The starting design was a nanobody with no settled position on its target, a DUF4054 domain-containing protein from Erwinia. Every structure and outcome here is a computed prediction, and none was checked in the lab.

Target sequence: MSNLLNINAEEIITLFRKHFPDLPENMESSVSAILVTEPPQEVNAEVTLSGQGEGHLVHCQIIEGYSNICTGKAAPPIFPLQLASTGTLSSADYALLFRETAHFYLAASLALTGILFYNAEKQQLLGIYTGSAIASDDSVSFVLAGGWHSKTLD

Starting nanobody: QVQLVESGGGLVQAGGSLRLSCAASGRTSSIDKIGWFRQAPGKERDIVAAINLDTGRIYYADSVKGRFTISRDNAKNTVYLQMNSLKPEDTAVYYCNAYYYSRGDAAWLYSWGQGTQVTVSS

Folding the sequences together gives this model.
Amino acid sequence: MSNLLNINAEEIITLFRKHFPDLPENMESSVSAILVTEPPQEVNAEVTLSGQGEGHLVHCQIIEGYSNICTGKAAPPIFPLQLASTGTLSSADYALLFRETAHFYLAASLALTGILFYNAEKQQLLGIYTGSAIASDDSVSFVLAGGWHSKTLD
Amino acid sequence: QVQLVESGGGLVQAGGSLRLSCAASGRTSSIDKIGWFRQAPGKERDIVAAINLDTGRIYYADSVKGRFTISRDNAKNTVYLQMNSLKPEDTAVYYCNAYYYSRGDAAWLYSWGQGTQVTVSS
Repeated sequence: MSNLLNINAEEIITLFRKHFPDLPENMESSVSAILVTEPPQEVNAEVTLSGQGEGHLVHCQIIEGYSNICTGKAAPPIFPLQLASTGTLSSADYALLFRETAHFYLAASLALTGILFYNAEKQQLLGIYTGSAIASDDSVSFVLAGGWHSKTLD
Repeated sequence: QVQLVESGGGLVQAGGSLRLSCAASGRTSSIDKIGWFRQAPGKERDIVAAINLDTGRIYYADSVKGRFTISRDNAKNTVYLQMNSLKPEDTAVYYCNAYYYSRGDAAWLYSWGQGTQVTVSS
């Protein structure tokens, strides 16, 4: 029997191809490769939306093993949006993820929240967030520019 | 690559009704959500109602619940706002707004209509 990663991979692929038809042709195989890596490489993370006026920001904060946070600017939502999700961040290479992320794609449904992290060329999938559904919205899709940094600034 | 034109505004007595239309043109199959917003003089633009065209989910601001109804006609690419039991406080310019995917920009973008005036006299 496939583990939970295979089930989550199909859900992520379906959600993202629907909302982002222009993602690379290799998106599906790249998602599968990251999520079925053995042993699984994943850390706990949280995703939140913060902001006021036109300054809405999506944050993906790692909560174990690393102090890194990824931030990107989101378009202001039409529906009132309260995005708070807990889940896991999977990557084959966290150092590469932290160094080279330049774009990321967020999609959320009533079932789950996902983020695909890409390099500047939008050709290499560097990491995947999978987490709980958002509490107060219908469906959400953002294309974001941004990268990772350490919260420890001292 | 999505254009929106509002119509149906006008002058109406308190307690009356109006139906606003938001006609979409261009690449309308790429539209995810349409919302109605209103702006009274000296105030910021506030959400009134919204519809997710993929799921059919609908939102209403508390101030209009039970009085306003948002609906769609897919054949005409038009979203409507039926406004009943109108109050002087509903006086504003009403705008529709679409959130859509632009393949040319590889991005999700907003398009706004130019607005239609609604005036409710007491």

Residues are numbered sequentially along each chain, not by an antibody scheme. Each candidate was made by mutating the template, meaning the best nanobody so far.

The first candidate combined N52A in CDR2 with N97W and A107L in CDR3, at sites with no assignable contacts. When these more hydrophobic side chains were introduced, predicted binding weakened. No reliable pose emerged to explain why.

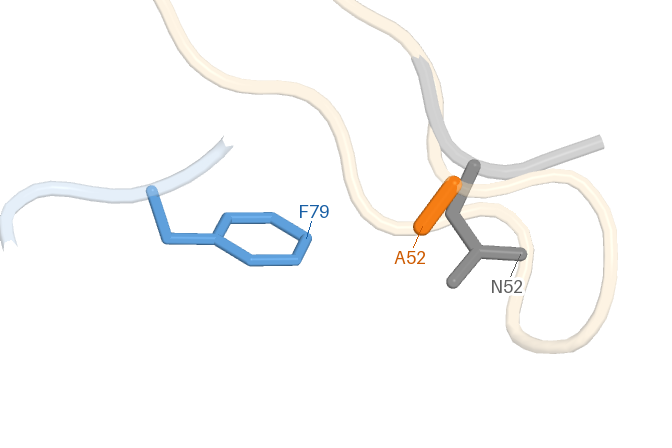
N52A near target F79, with the old binder laid onto the new pose, the old side chain gray, the new one orange and the target blue. Dashes in these pictures mark polar contacts in a single prediction; only those that persist from model to model count as bonds in the text.

R103Y, A106G and Y110F removed a charge, a methyl group and a hydroxyl from their respective CDR3 positions. With these made, recognition of the target was expected to deteriorate. The nanobody's placement stayed uncertain.

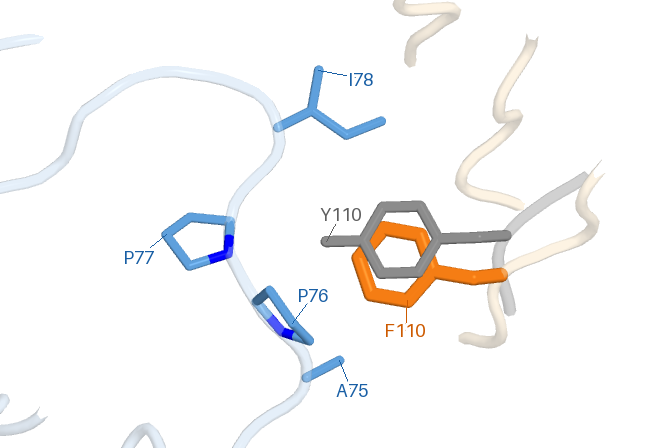
Y110F with target A75, P76, P77 and I78.

T55D added an acid to CDR2, while Y59F and Y99F each stripped a tyrosine of its hydroxyl. This candidate was predicted to bind more weakly than the template, again without a trustworthy interface.

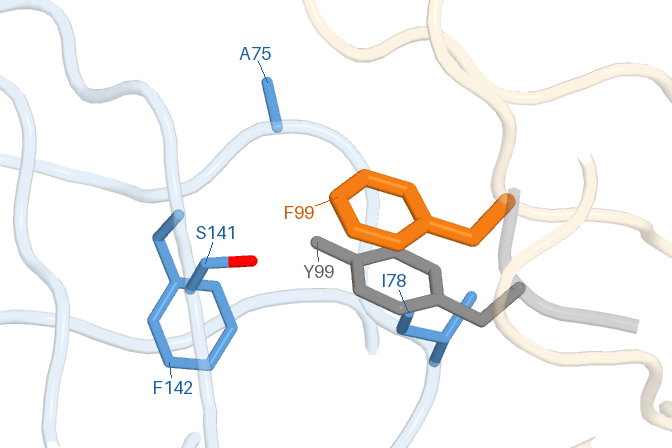
Y99F with target A75, I78, S141 and F142.

N52D and D54S moved a negative charge along CDR2, and L109E added one to CDR3. In the predictions, the trio came out about level with the template. It settled on no pose and was not kept.

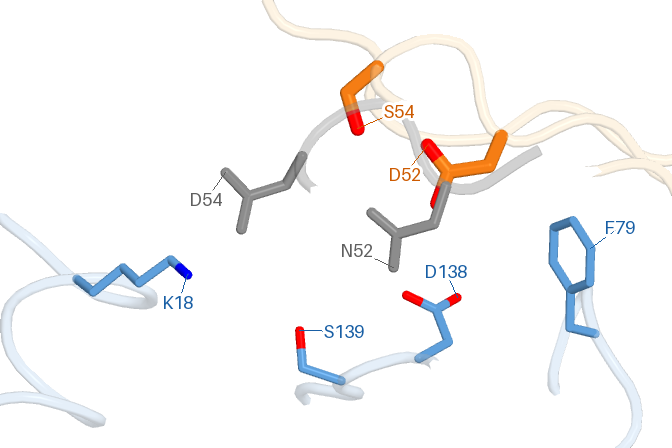
N52D and D54S with target K18, F79, D138 and S139.

G35M put a long, flexible side chain at the end of CDR1, where there had been none. When it was introduced, modelled binding weakened. Glycine may have suited the space better, though no dependable structure supported that.

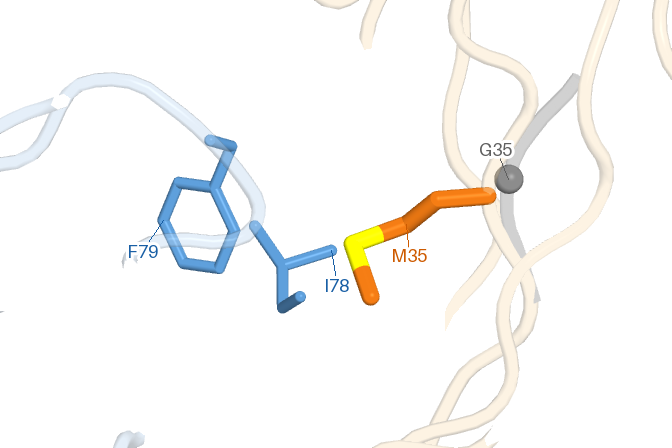
G35M with target I78 and F79.

D32N neutralized a CDR1 acid, and A106M lengthened a CDR3 side chain. Recognition was expected to continue essentially unaltered. The pose remained unresolved, and the template stood.

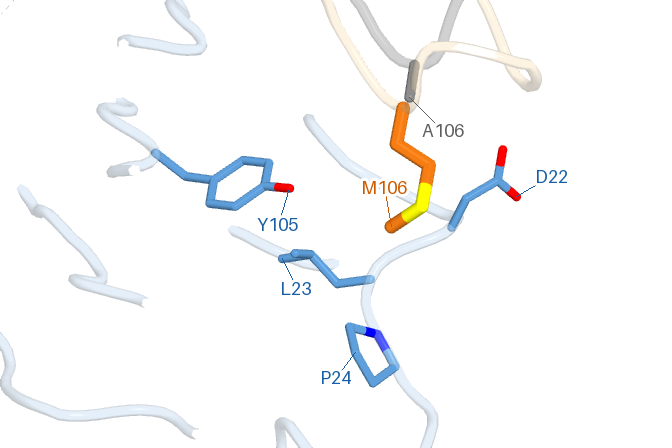
A106M with target D22, L23, P24 and Y105.

Y101K, A106P and W108L took two aromatic side chains out of CDR3 and constrained its backbone with proline. The computed binding was weaker than the template's. Without reliable contacts, no single mutation could be blamed.

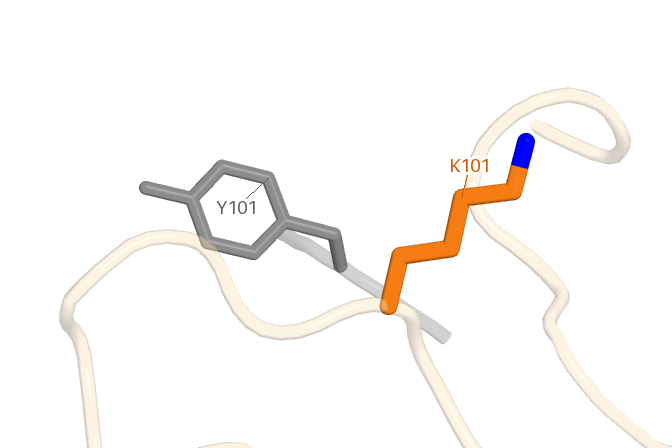
Y101K, with the old binder laid onto the new pose and no target residue close enough to draw.

R57T exchanged a long, positive CDR2 side chain for a short, neutral one. Predicted binding came out roughly even with the template's. Placement was still in doubt, and the arginine stayed.

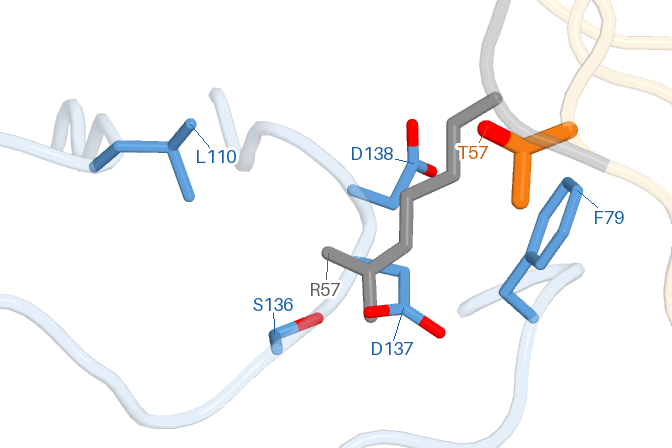
R57T with target F79, L110, S136, D137 and D138.

R57S shortened the same arginine, while Y101F removed a CDR3 hydroxyl. When both were introduced, predicted binding fell, with no clear pose to suggest a cause.

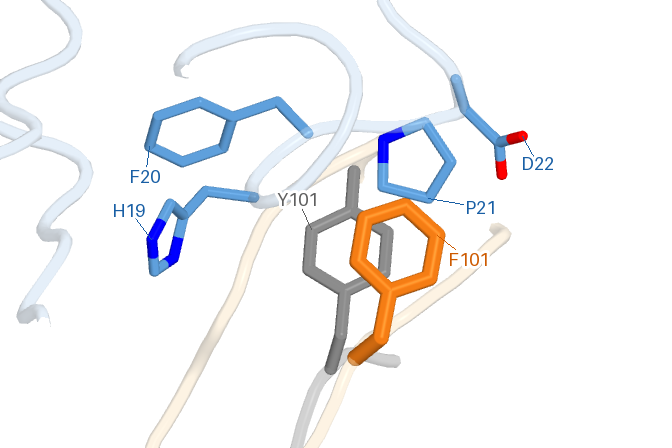
Y101F with target H19, F20, P21 and D22.

I51F enlarged a hydrophobic CDR2 residue, and R103I replaced a CDR3 charge with a branched hydrocarbon. Recognition was expected to suffer, and the nanobody still could not be placed reliably.

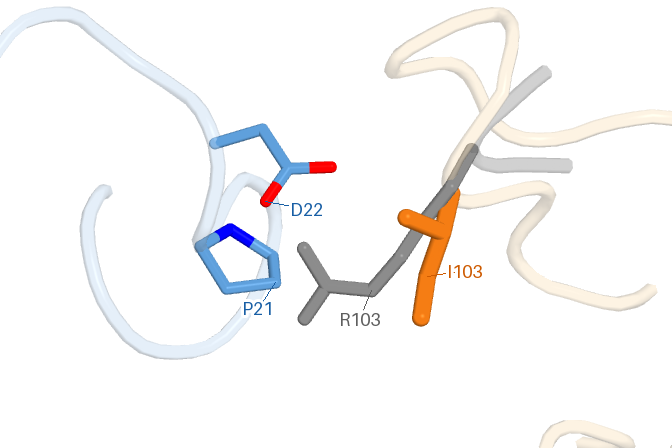
R103I with target P21 and D22.

T55R gave CDR2 an extra positive charge. This candidate bound more weakly than the template in the model, and its pose was too uncertain to interpret.

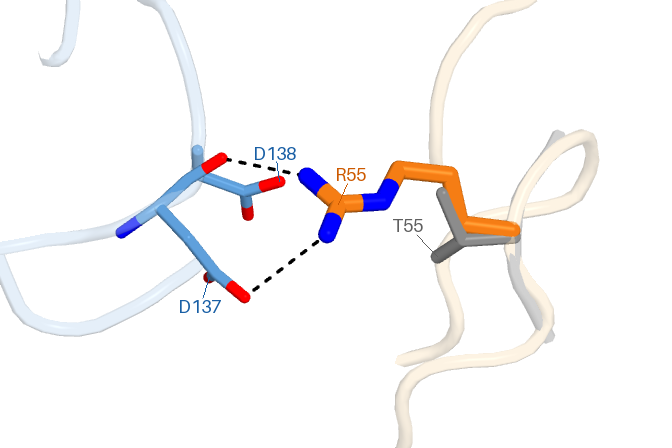
T55R near target D137 and D138, with the old binder laid onto the new pose.

Y99R replaced a CDR3 tyrosine, which had no established partner, with arginine. It was predicted to come out far ahead of the starting design and became the new template. A defined pose appeared, in which R99 formed hydrogen bonds with S141 on a target strand, including to its backbone. Arginine's flexible reach and multiple hydrogen-bond donors probably suited this spot better than the ring of tyrosine or phenylalanine, and may have anchored the surrounding loops.

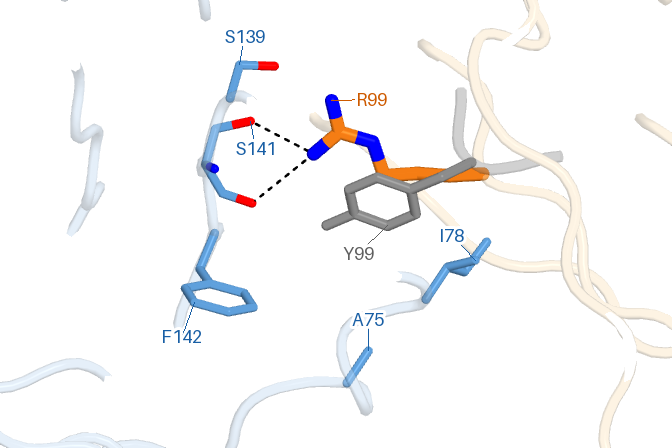
Y99R with target A75, I78, S139, S141 and F142.

Next came N52D, R99Y and A106L. In the template, N52 lay against target F79 and hydrogen-bonded to target D138, R99 held target S141, and A106 grazed target F20, D22, Y105 and V143. When the three mutations were introduced, predicted binding weakened sharply. The defined pose vanished too. Losing the arginine was the likeliest cause, although an aspartate beside target D138 or a bulkier residue at binder position 106 could have contributed.

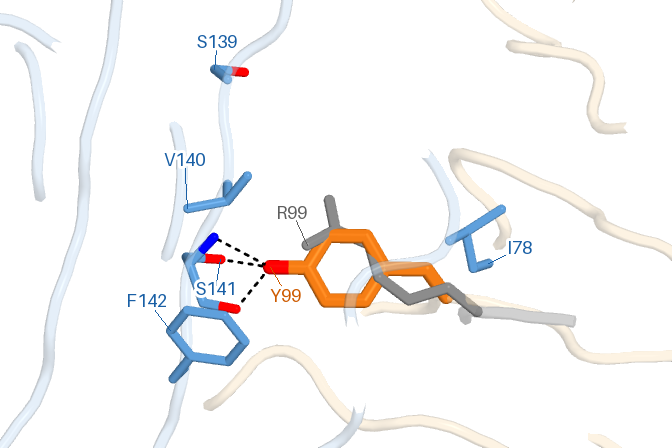
R99Y with target I78, S139, V140, S141 and F142.

A50P and Y59W changed two CDR2 residues that rested on target F79, with the tyrosine also meeting target P80. With this pair, recognition was expected to improve, and both were carried forward. P50 now reached target I78 as well as F79. W59 kept the tyrosine's partners and added packing and a hydrogen bond with target D137. Proline's ring and tryptophan's broad face probably covered this hydrophobic target loop more fully, but their contributions were not separated.

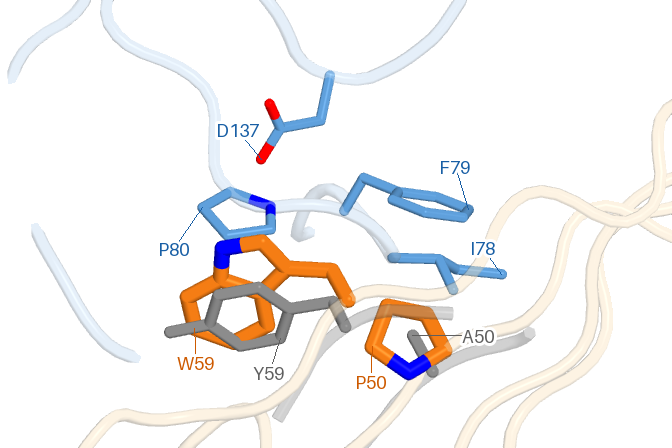
Y59W and A50P with target I78, F79, P80 and D137.

A98V and Y101K altered CDR3, where A98 brushed target I78. Y101 sat against target P21 and D22, with hydrogen bonds to the latter that included its backbone. This candidate was predicted to bind more weakly than the template and was dropped. V98 still only brushed target I78, while K101 made glancing contact with target H19 and P21. Elsewhere, binder N97 lost its packing against target I78, and binder W108 lost its hydrogen bond to the backbone of target H19. Lysine might seem a natural partner for an acid, but it apparently could not replace the tyrosine's fit. The valine may also have disturbed the loop.

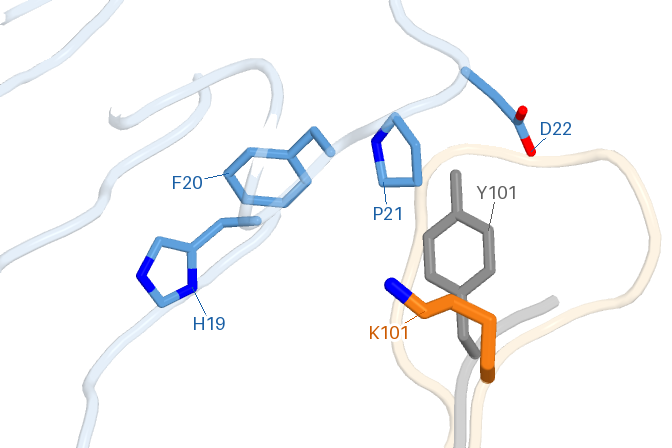
Y101K with target H19, F20, P21 and D22.

R103K and A107G changed an arginine that lightly touched target D22 and an alanine that leaned on target V143. The pair came out about level with the template in predicted binding and was not adopted. K103 packed against target D22, while G107 only skimmed target F20 and V143, so a small gain may have offset a small loss.

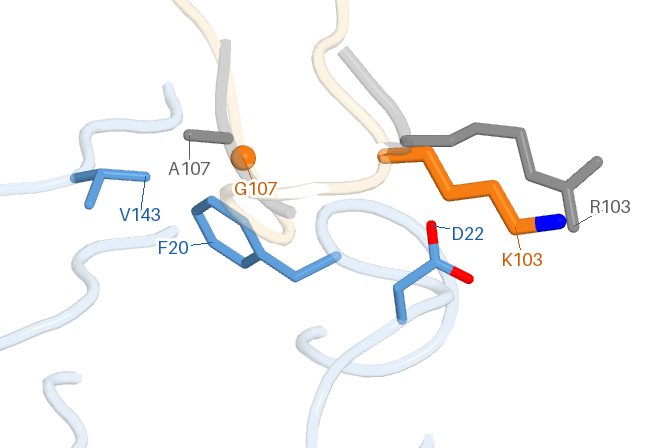
A107G and R103K with target F20, D22 and V143.

I51W enlarged a residue at the fringe of target F79, and Y101D replaced the tyrosine that engaged target P21 and D22. When both were introduced, modelled binding became far weaker, and the template stood. No dependable pose survived. The aspartate plausibly sacrificed ring packing while repelling target D22, though the bulky tryptophan could also have distorted CDR2.

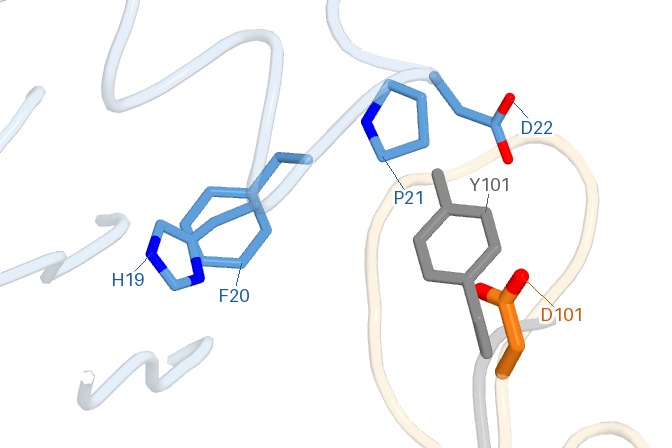
Y101D with target H19, F20, P21 and D22.

Another candidate combined R103K, G104A and A107G. The template's R103 grazed target D22, its G104 had no consistent partner, and its A107 rested on target V143. With these mutations, recognition was expected to improve, and all three were kept. K103 formed a salt bridge with target D22, G107 skimmed target F20 and V143, and A104 made no lasting contact. Only G104A distinguished this candidate from the earlier R103K and A107G pair, so its benefit seemed indirect. Alanine restricts a backbone more than glycine does and may have helped aim the lysine at the acid.

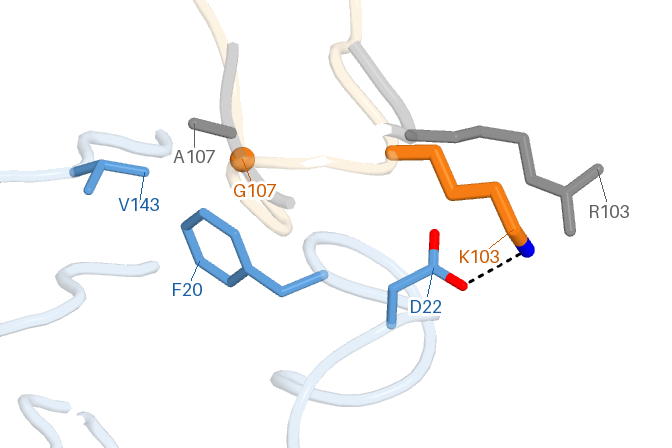
A107G and R103K with target F20, D22 and V143.

That candidate was the best overall, carrying A50P, Y59W, Y99R, R103K, G104A and A107G. It was predicted to bind far better than the starting design, with moderate confidence in its modelled interface.

Final nanobody: QVQLVESGGGLVQAGGSLRLSCAASGRTSSIDKIGWFRQAPGKERDIVAPINLDTGRIWYADSVKGRFTISRDNAKNTVYLQMNSLKPEDTAVYYCNARYYSKADAGWLYSWGQGTQVTVSS

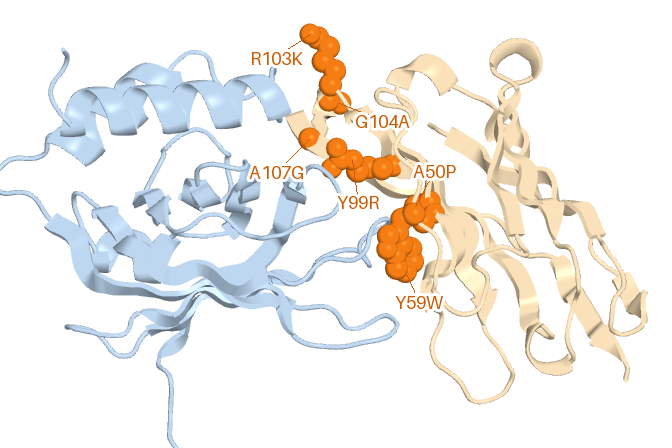
The whole final complex, with the target pale blue, the binder pale orange and side chains that differ from the start as orange spheres.

Against this target, the predictions most clearly favored arginine at binder position 99, hydrogen-bonding to target S141. They also favored broad cover for the hydrophobic target loop of I78, F79 and P80. The binder's P50 and W59 supplied ring surfaces there, alongside its F37, I47, N97 and Y110. The acidic target residues D137 and D138 were met by positive and polar side chains: binder R57 and K33 formed the respective salt bridges, and binder N52 hydrogen-bonded to target D138.

Along target H19 to D22, the favored CDR3 offered tyrosine at 101 and tryptophan at 108 for packing and backbone hydrogen bonds, plus lysine at 103 for a salt bridge, apparently supported by alanine at 104. The predictions argued against tyrosine or phenylalanine at binder position 99 and, in the starting design, against G35M and T55R. They also favored leaving binder Y101 alone: every candidate with lysine, phenylalanine or aspartate there fared worse, although each carried other mutations too.